Antibody Fv edits against Mycoplasmopsis acyl carrier protein

The target was acyl carrier protein (ACP) from Mycoplasmopsis: MNTREIIIKKLQNLTKVKFNEDSLLEDLKIDSLDLAELIIEAEQAFEISIDDNKLNDVKTVKDVILLIENSN

The starting Fv, with heavy (H:) and light (L:) chains each numbered sequentially, was: VH: QVQLVQSGAEVKKPGASVKVSCKASGYTFTDYAIHWVRQAPGQGLEWMGYIFMRFDLIKYHQNFKDRVTMTRDTSISTAYMELSRLRSDDTAVYYCARQDTPGGRYSGFAYWGQGTTVTVSS VL: DIVMSQSPSSLSASVGDRVTITCKSSQSIYRSNYGINVLAWYQQKPGKSPKLLIYWASTRFSGVPDRFSGSGSGTDFTLTISSLQPEDFATYYCQQYSRGSTFGQGTKLEIK

Predicted complex (target, then binder):
């Protein structure tokens, strides 16, 4: 299963709001701890280290996917 | 072993601020959130919010969002909660607490500080 | 907020009794990505910090005696003490931690 599919599936389980890649994360009504856990799980699963400064620029679903994909 | 050690009791006048510290040990501080919970005398537990240490992610309960500030100093493994514009009904024991697992793994608050009594009297 | 309603507010029971405390949430606290209900139970004795008893609705925390058990799903949850001991007099709280956190109002258990 690729990075995109994993992240989309996890986000689908964390929100009742319908979304696409252009959707703002804040509109999904996801708790910040859930998002933090998703990032930590991605670091472990893909054996990567995500730059905390780049996390501040993440606003959309697509931004999360690209951040994780581009951090290997 | 995980320990959360809080600062000592405080007596304040209405309108003042109080800042409670919570020093953590026995684990990787930056992997967890610290939650703050208070308990007025004879009352139940009231969740105030959390701060996640690695990303400085903060969520305040709506009842406190305009008066509470949660911060941390990762160099000394310490979380802080500051409550401003105190009033008599802010008299309570204030606890810091940590979940059992890293991040938001939903395991309940396994570790609690000893509590800090804050008394607000005129 | 998700409101947590505990019942009863207080009760008296004898050593050896089976005690049941209920907790109802105003909406489902199920997390599908983990297959769990994010519901915890705490015991608190006067002057002491709360102690975690049960998390994920039914999982006993390390060191908790097996007379304590949790059950339920969705919105309706139960803490059961199968044979009450003298050290079990305390106030018990349920907690949801699905979206932020809220506690029930507490149940004071008095031992006759």
């Amino acid at each position: 299963m690729n990075t995109r599919e994993i992240i989309i599936k996890k986000l689908q389980n964390l929100t009742k709001v319908k979304f696409n890649e252009d959707s703002l994360l804040e509109d999904l009504k996801i708790d910040s701890l859930d998002l933090a856990e998703l990032i930590i799980e991605a670091e472990q699963a893909f054996e990567i280290s995500i730059d905390d400064n780049k996390l501040n620029d993440v606003k959309t679903v697509k931004d999360v996917i690209l951040l994780i994909e581009n951090s290997n | 072993q995980v320990q959360l050690v809080q600062s000592g009791a405080e007596v304040k006048k209405p309108g003042a601020s109080v800042k409670v510290s919570c020093k953590a040990s026995g684990y990787t501080f930056t992997d967890y959130a610290i939650h703050w919970v208070r308990q007025a005398p004879g009352q139940g537990l009231e969740w105030m919010g959390y701060i996640f240490m690695r990303f400085d992610l903060i969520k305040y309960h709506q009842n406190f969002k305009d008066r509470v500030t949660m911060t941390r100093d990762t160099s000394i493994s310490t979380a802080y909660m500051e409550l401003s514009r105190l009033r008599s009904d802010d008299t309570a024991v204030y606890y810091c607490a940590r979940q059992d697992t890293p991040g938001g793994r939903y395991s309940g608050f396994a570790y609690w500080g000893q509590g800090t009594t804050v008394t607000v009297s005129s | 907020d998700i409101v947590m309603s505990q019942s009863p507010s207080s009760l008296s029971a004898s050593v050896g009794d089976r005690v049941t405390i209920t907790c109802k949430s105003s909406q489902s606290i199920y997390r599908s990505n983990y297959g769990i209900n994010v519901l915890a139970w705490y015991q608190q004795k006067p002057g002491k910090s709360p102690k975690l008893l049960i998390y994920w609705a039914s999982t006993r925390f390390s060191g908790v005696p097996d007379r304590f058990s949790g059950s339920g799903s969705g919105t309706d949850f139960t803490l059961t003490i199968s044979s009450l001991q003298p050290e079990d007099f305390a106030t018990y709280y349920c907690q949801q931690y699905s979206r932020g956190s809220t506690f029930g109002q507490g149940t004071k258990l008095e031992i006759k």

All structures were modeled, so every effect on binding is a prediction rather than a measurement.

The first mutant, L:S32R + L:Y34S, came out about level with the start in the prediction. It added a positive charge to CDR-L1 and removed an aromatic ring. Neither Fv could be placed reliably on the target, and the starting sequence was kept.

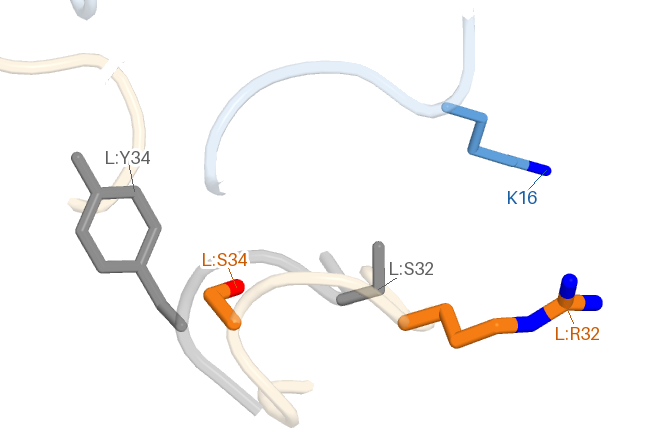
Overlay of L:S32R + L:Y34S near target Lys16, with old side chains in gray, new ones in orange and target residues in blue. Only one of the repeated predictions is pictured each time, with dashes for its possible hydrogen bonds; some don't hold up in repeat predictions, and the text doesn't count them.

H:A33I + H:Y106V + L:Y34V was disfavored by the calculation. Branched hydrophobic side chains went into CDR-H1, CDR-H3 and CDR-L1 at the cost of two tyrosines, but no dependable binding mode emerged to explain the decline.

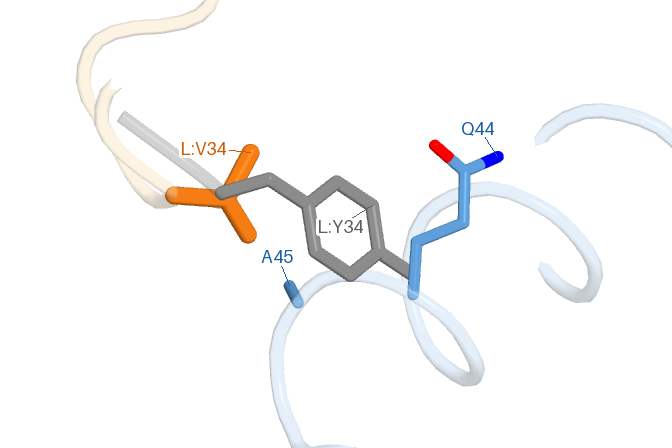
Overlay of L:Y34V beside target Gln44 and Ala45.

H:R54W + L:Y34M was predicted to bind worse than the start. A charge in CDR-H2 gave way to a bulky indole, and the CDR-L1 tyrosine to a flexible thioether. The Fv's position remained too uncertain to assign contacts.

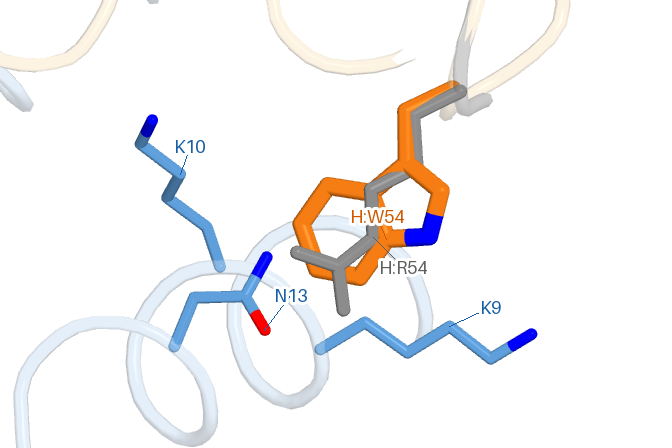
Overlay of H:R54W with target Lys9, Lys10 and Asn13.

H:R54K + H:F55Y came out behind in the prediction. Both CDR-H2 edits were conservative, one keeping the positive charge and the other adding a hydroxyl to the ring, and the complex stayed poorly defined.

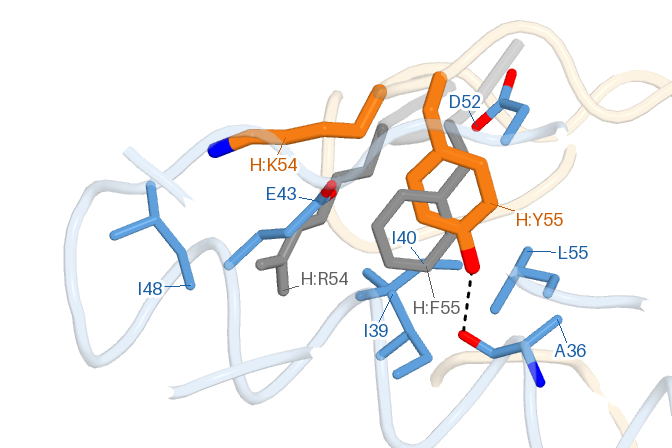
Overlay of H:R54K + H:F55Y near target Ala36, Ile39, Ile40, Glu43 and Asp52.

H:L57T + L:N33V was computed to be unfavorable. It made a CDR-H2 position smaller and more polar and a CDR-L1 position hydrophobic, without yielding a trustworthy interface.

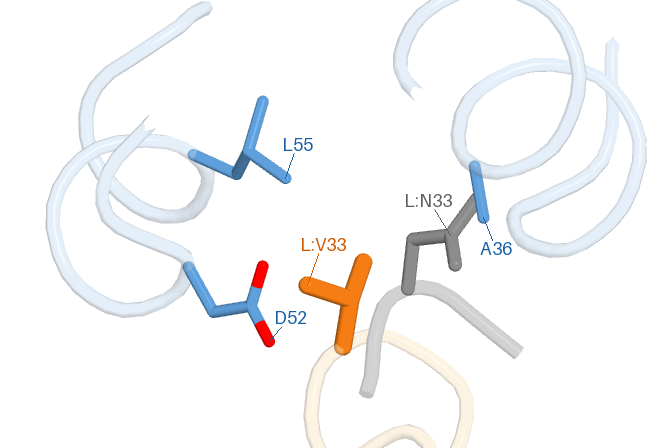
Overlay of L:N33V with target Ala36, Asp52 and Leu55.

With H:F55P + H:R105Q, the Fv was predicted to bind worse. Proline removed an aromatic ring and constrained the CDR-H2 backbone, while glutamine took a charge from CDR-H3. Either could have mattered, but the model was too uncertain to tell.

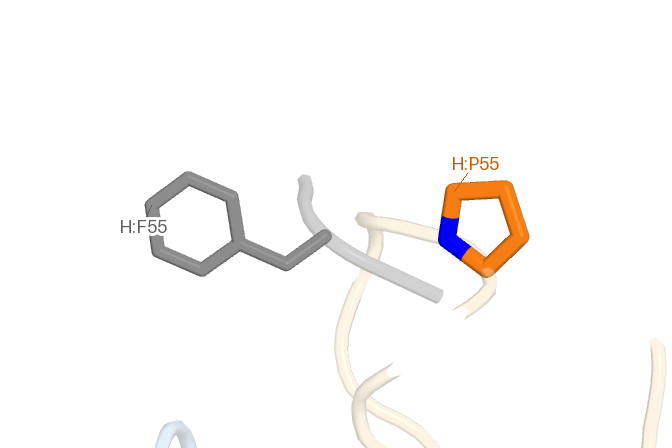
Overlay of H:F55P, with no target residue near enough to draw.

H:G104E + L:N33R was disfavored by the calculation. It replaced a flexible CDR-H3 glycine with an acid and added a positive charge to CDR-L1. No reliable partner could be identified for either.

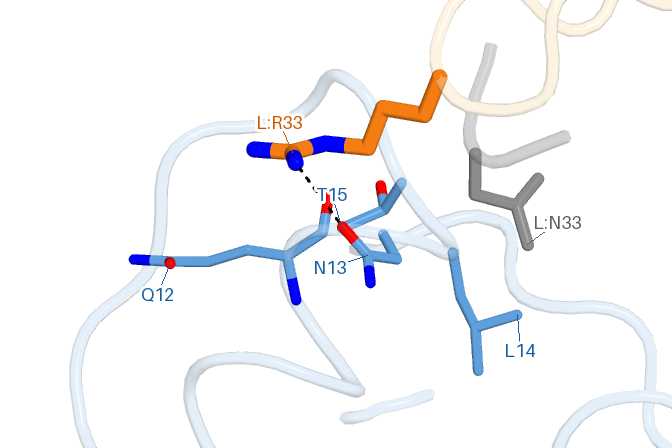
Overlay of L:N33R beside target Gln12, Asn13, Leu14 and Thr15.

H:Y106F + L:N33D + L:G100E left predicted binding essentially unchanged. Dropping a hydroxyl from CDR-H3 and adding two acids to the light chain did not settle the Fv's placement, so the start remained the best design so far.

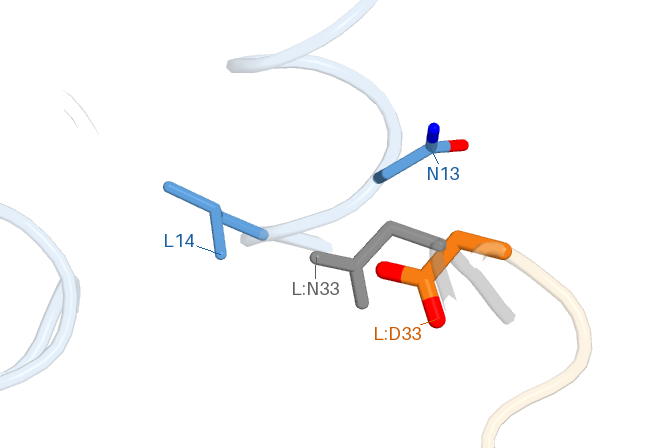
L:N33D next to target Asn13 and Leu14.

H:F55W + H:Y106R came out far ahead in the prediction and became the best design so far. The Fv now had a credible binding mode. In CDR-H2, H:Trp55 lay against target Ala36, Ile39, Ile40, Ile50, Asp52 and Leu55 and hydrogen-bonded to Asp52. In CDR-H3, H:Arg106 formed salt bridges with target Asp31, Asp34 and Glu37 and rested on Leu33.

An indole can cover more of this largely hydrophobic patch than phenylalanine and also donate a hydrogen bond. Arginine complements the acidic cluster as the earlier tyrosine, valine and phenylalanine could not. Both edits plausibly helped, but neither was tested alone.

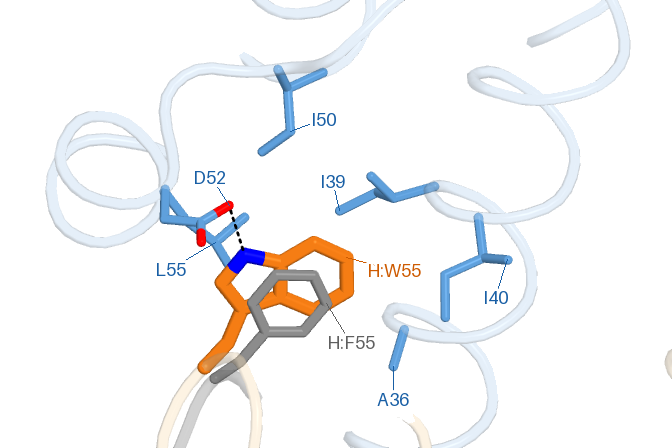
H:F55W among target Ala36, Ile39, Ile40, Ile50, Asp52 and Leu55.

Added to that design, H:T101L + L:R99Y was computed to be unfavorable and was dropped. H:Thr101 had only grazed target Glu37, whereas leucine packed against both Leu33 and Glu37. L:Arg99 had brushed target Asp31, and tyrosine found no stable partner. Two hydrogen bonds appeared elsewhere, but H:Trp55 lost its packing with target Ile50, as did H:Leu57 with target Leu55. The loosening around CDR-H2 may have outweighed the gains.

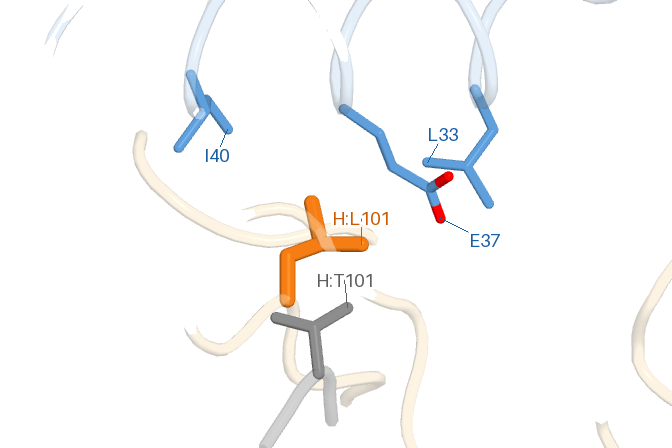
H:T101L with target Leu33, Glu37 and Ile40.

H:F109M + L:S98L + L:R99Y was favored by the calculation, and all three edits were carried forward. This time L:Tyr99 in CDR-L3 lay along the target loop of Lys29, Ile30 and Asp31, which arginine had scarcely reached. L:Leu98, like the serine before it, made only glancing contact, and neither residue at H:109 steadily touched the target. H:Tyr50 gained packing and a hydrogen bond with target Asp31, and H:Ala33 met target Leu33. In exchange, H:Arg106 lost its bridge to target Asp31, and H:Trp55 and H:Leu57 each lost some packing.

Since L:R99Y had also appeared in the previous mutant, its fit probably depended on the accompanying edits, which may have shifted the loops.

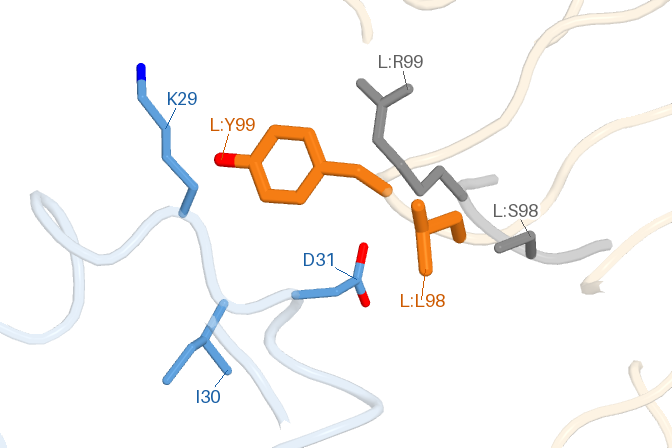
L:S98L + L:R99Y beside target Lys29, Ile30 and Asp31.

H:Y50R + L:L98Y was predicted to bind far worse than the best design so far. H:Tyr50 in CDR-H2 had packed against target Asp31 and Leu33, with hydrogen bonds to Asp31 and the backbone of Ser32 and Leu33. Arginine kept the Leu33 contact, formed a salt bridge to Asp31 and bonded to Ser32, but lacked those backbone bonds. L:Tyr98 made no lasting contact, and H:Arg105 lost a salt bridge to target Glu41. A new charge pair apparently could not replace the tyrosine's fit, although the light-chain edit may have shared responsibility.

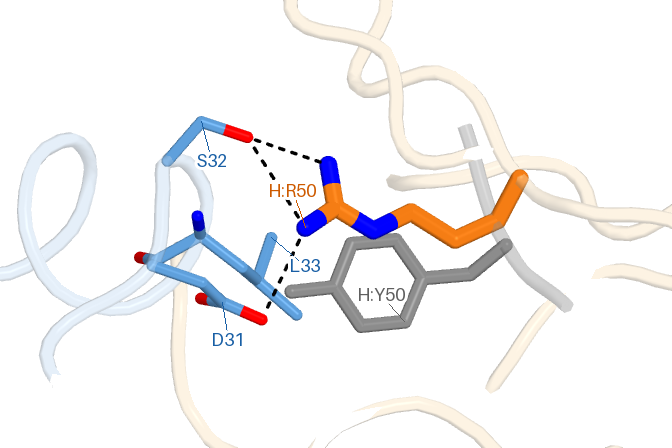
H:Y50R with target Asp31, Ser32 and Leu33.

H:R54Y + H:Q99V came out far behind in the prediction. H:Arg54 had formed salt bridges with target Glu43 and Asp52, while H:Gln99 hardly reached target Leu33. The mutant could no longer be placed with confidence. Losing the charge beside the hydrophobic patch was a likely cause, though valine might also have disturbed CDR-H3.

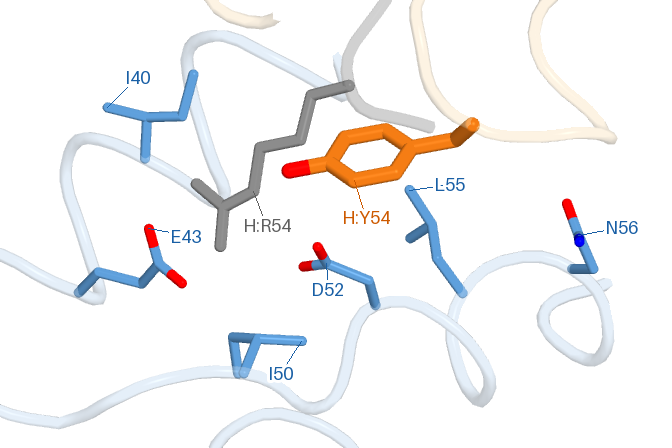
Overlay of H:R54Y near target Ile40, Glu43, Ile50 and Asp52.

H:G104H + L:L98N was disfavored by the calculation. Where glycine had only skimmed target Glu37, H:His104 hydrogen-bonded to it and packed against both it and target Leu14. L:Asn98 remained peripheral. H:Arg106 regained its bridge to target Asp31, but H:Tyr50 lost its hydrogen bond and packing there, and H:Ala33 left target Leu33. The added contacts may have been worth less than those they displaced.

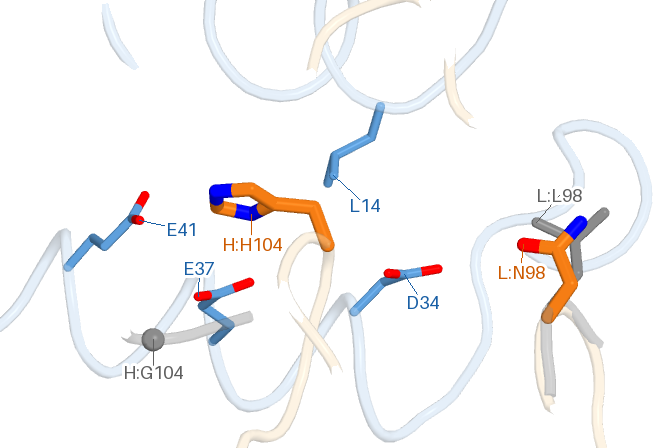
Overlay of H:G104H + L:L98N with target Leu14, Asp34, Glu37 and Glu41.

L:R31K + L:I36K was computed to be favorable and was kept. In CDR-L1, L:Lys31 preserved arginine's salt bridge to target Asp34, and L:Lys36, like isoleucine, had no steady target contact. Elsewhere, H:Trp55 gained packing with target Glu43 and H:Leu57 with target Ala36. H:Arg106 traded packing and a backbone hydrogen bond at target Glu37 for a bond to the Leu33 backbone. The edited residues' own contacts did not explain the gain, though extra positive charge may have suited this acidic surface.

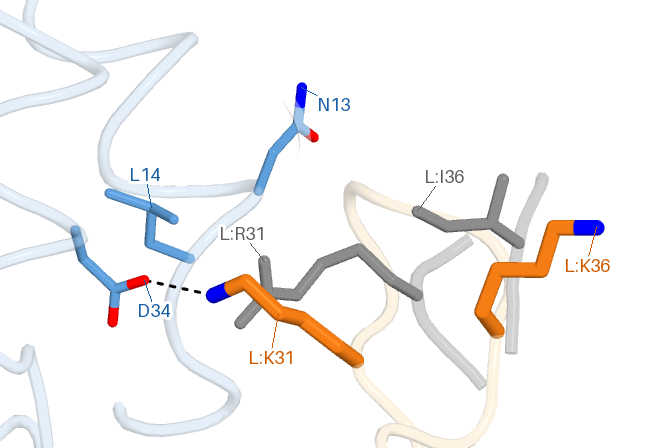
L:R31K + L:I36K near target Asn13, Leu14 and Asp34.

That mutant was the best overall, carrying H:F55W + H:Y106R + H:F109M + L:R31K + L:I36K + L:S98L + L:R99Y. It was predicted to bind far better than the start, with moderate confidence in the modeled interface. Its sequence was: VH: QVQLVQSGAEVKKPGASVKVSCKASGYTFTDYAIHWVRQAPGQGLEWMGYIFMRWDLIKYHQNFKDRVTMTRDTSISTAYMELSRLRSDDTAVYYCARQDTPGGRRSGMAYWGQGTTVTVSS VL: DIVMSQSPSSLSASVGDRVTITCKSSQSIYKSNYGKNVLAWYQQKPGKSPKLLIYWASTRFSGVPDRFSGSGSGTDFTLTISSLQPEDFATYYCQQYLYGSTFGQGTKLEIK

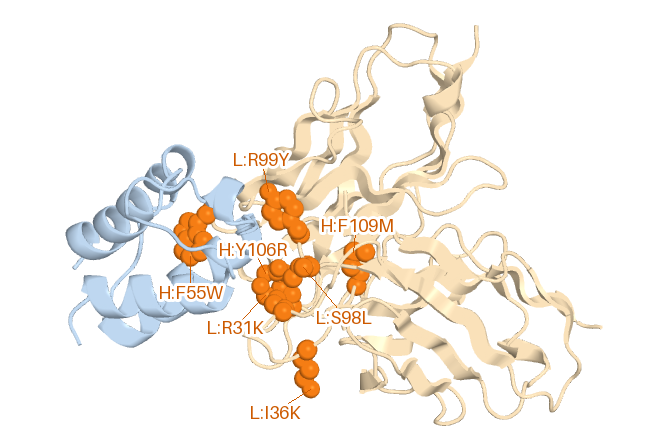
The final complex, with the target in pale blue, the binder in pale orange and side chains that differ from the start as orange spheres.

Overall, the predictions favored aromatic packing supported by positive charges. They suggested a large aromatic, H:Trp55, on target Ala36, Ile39, Ile40 and Leu55, flanked by hydrophobic H:Phe52 and H:Leu57. Basic side chains met the target's acids: H:Arg106 at Asp34 and Glu37, L:Lys31 at Asp34, and H:Arg54 at Glu43. H:Tyr50 supplied packing and hydrogen bonds along target Asp31 to Leu33, with L:Tyr99 covering target Lys29 and Asp31. Although no edit was tested singly, the predictions argued against removing the charge at H:54, swapping H:Tyr50 for arginine, or enlarging H:101 or H:104 to add contacts at the expense of existing ones.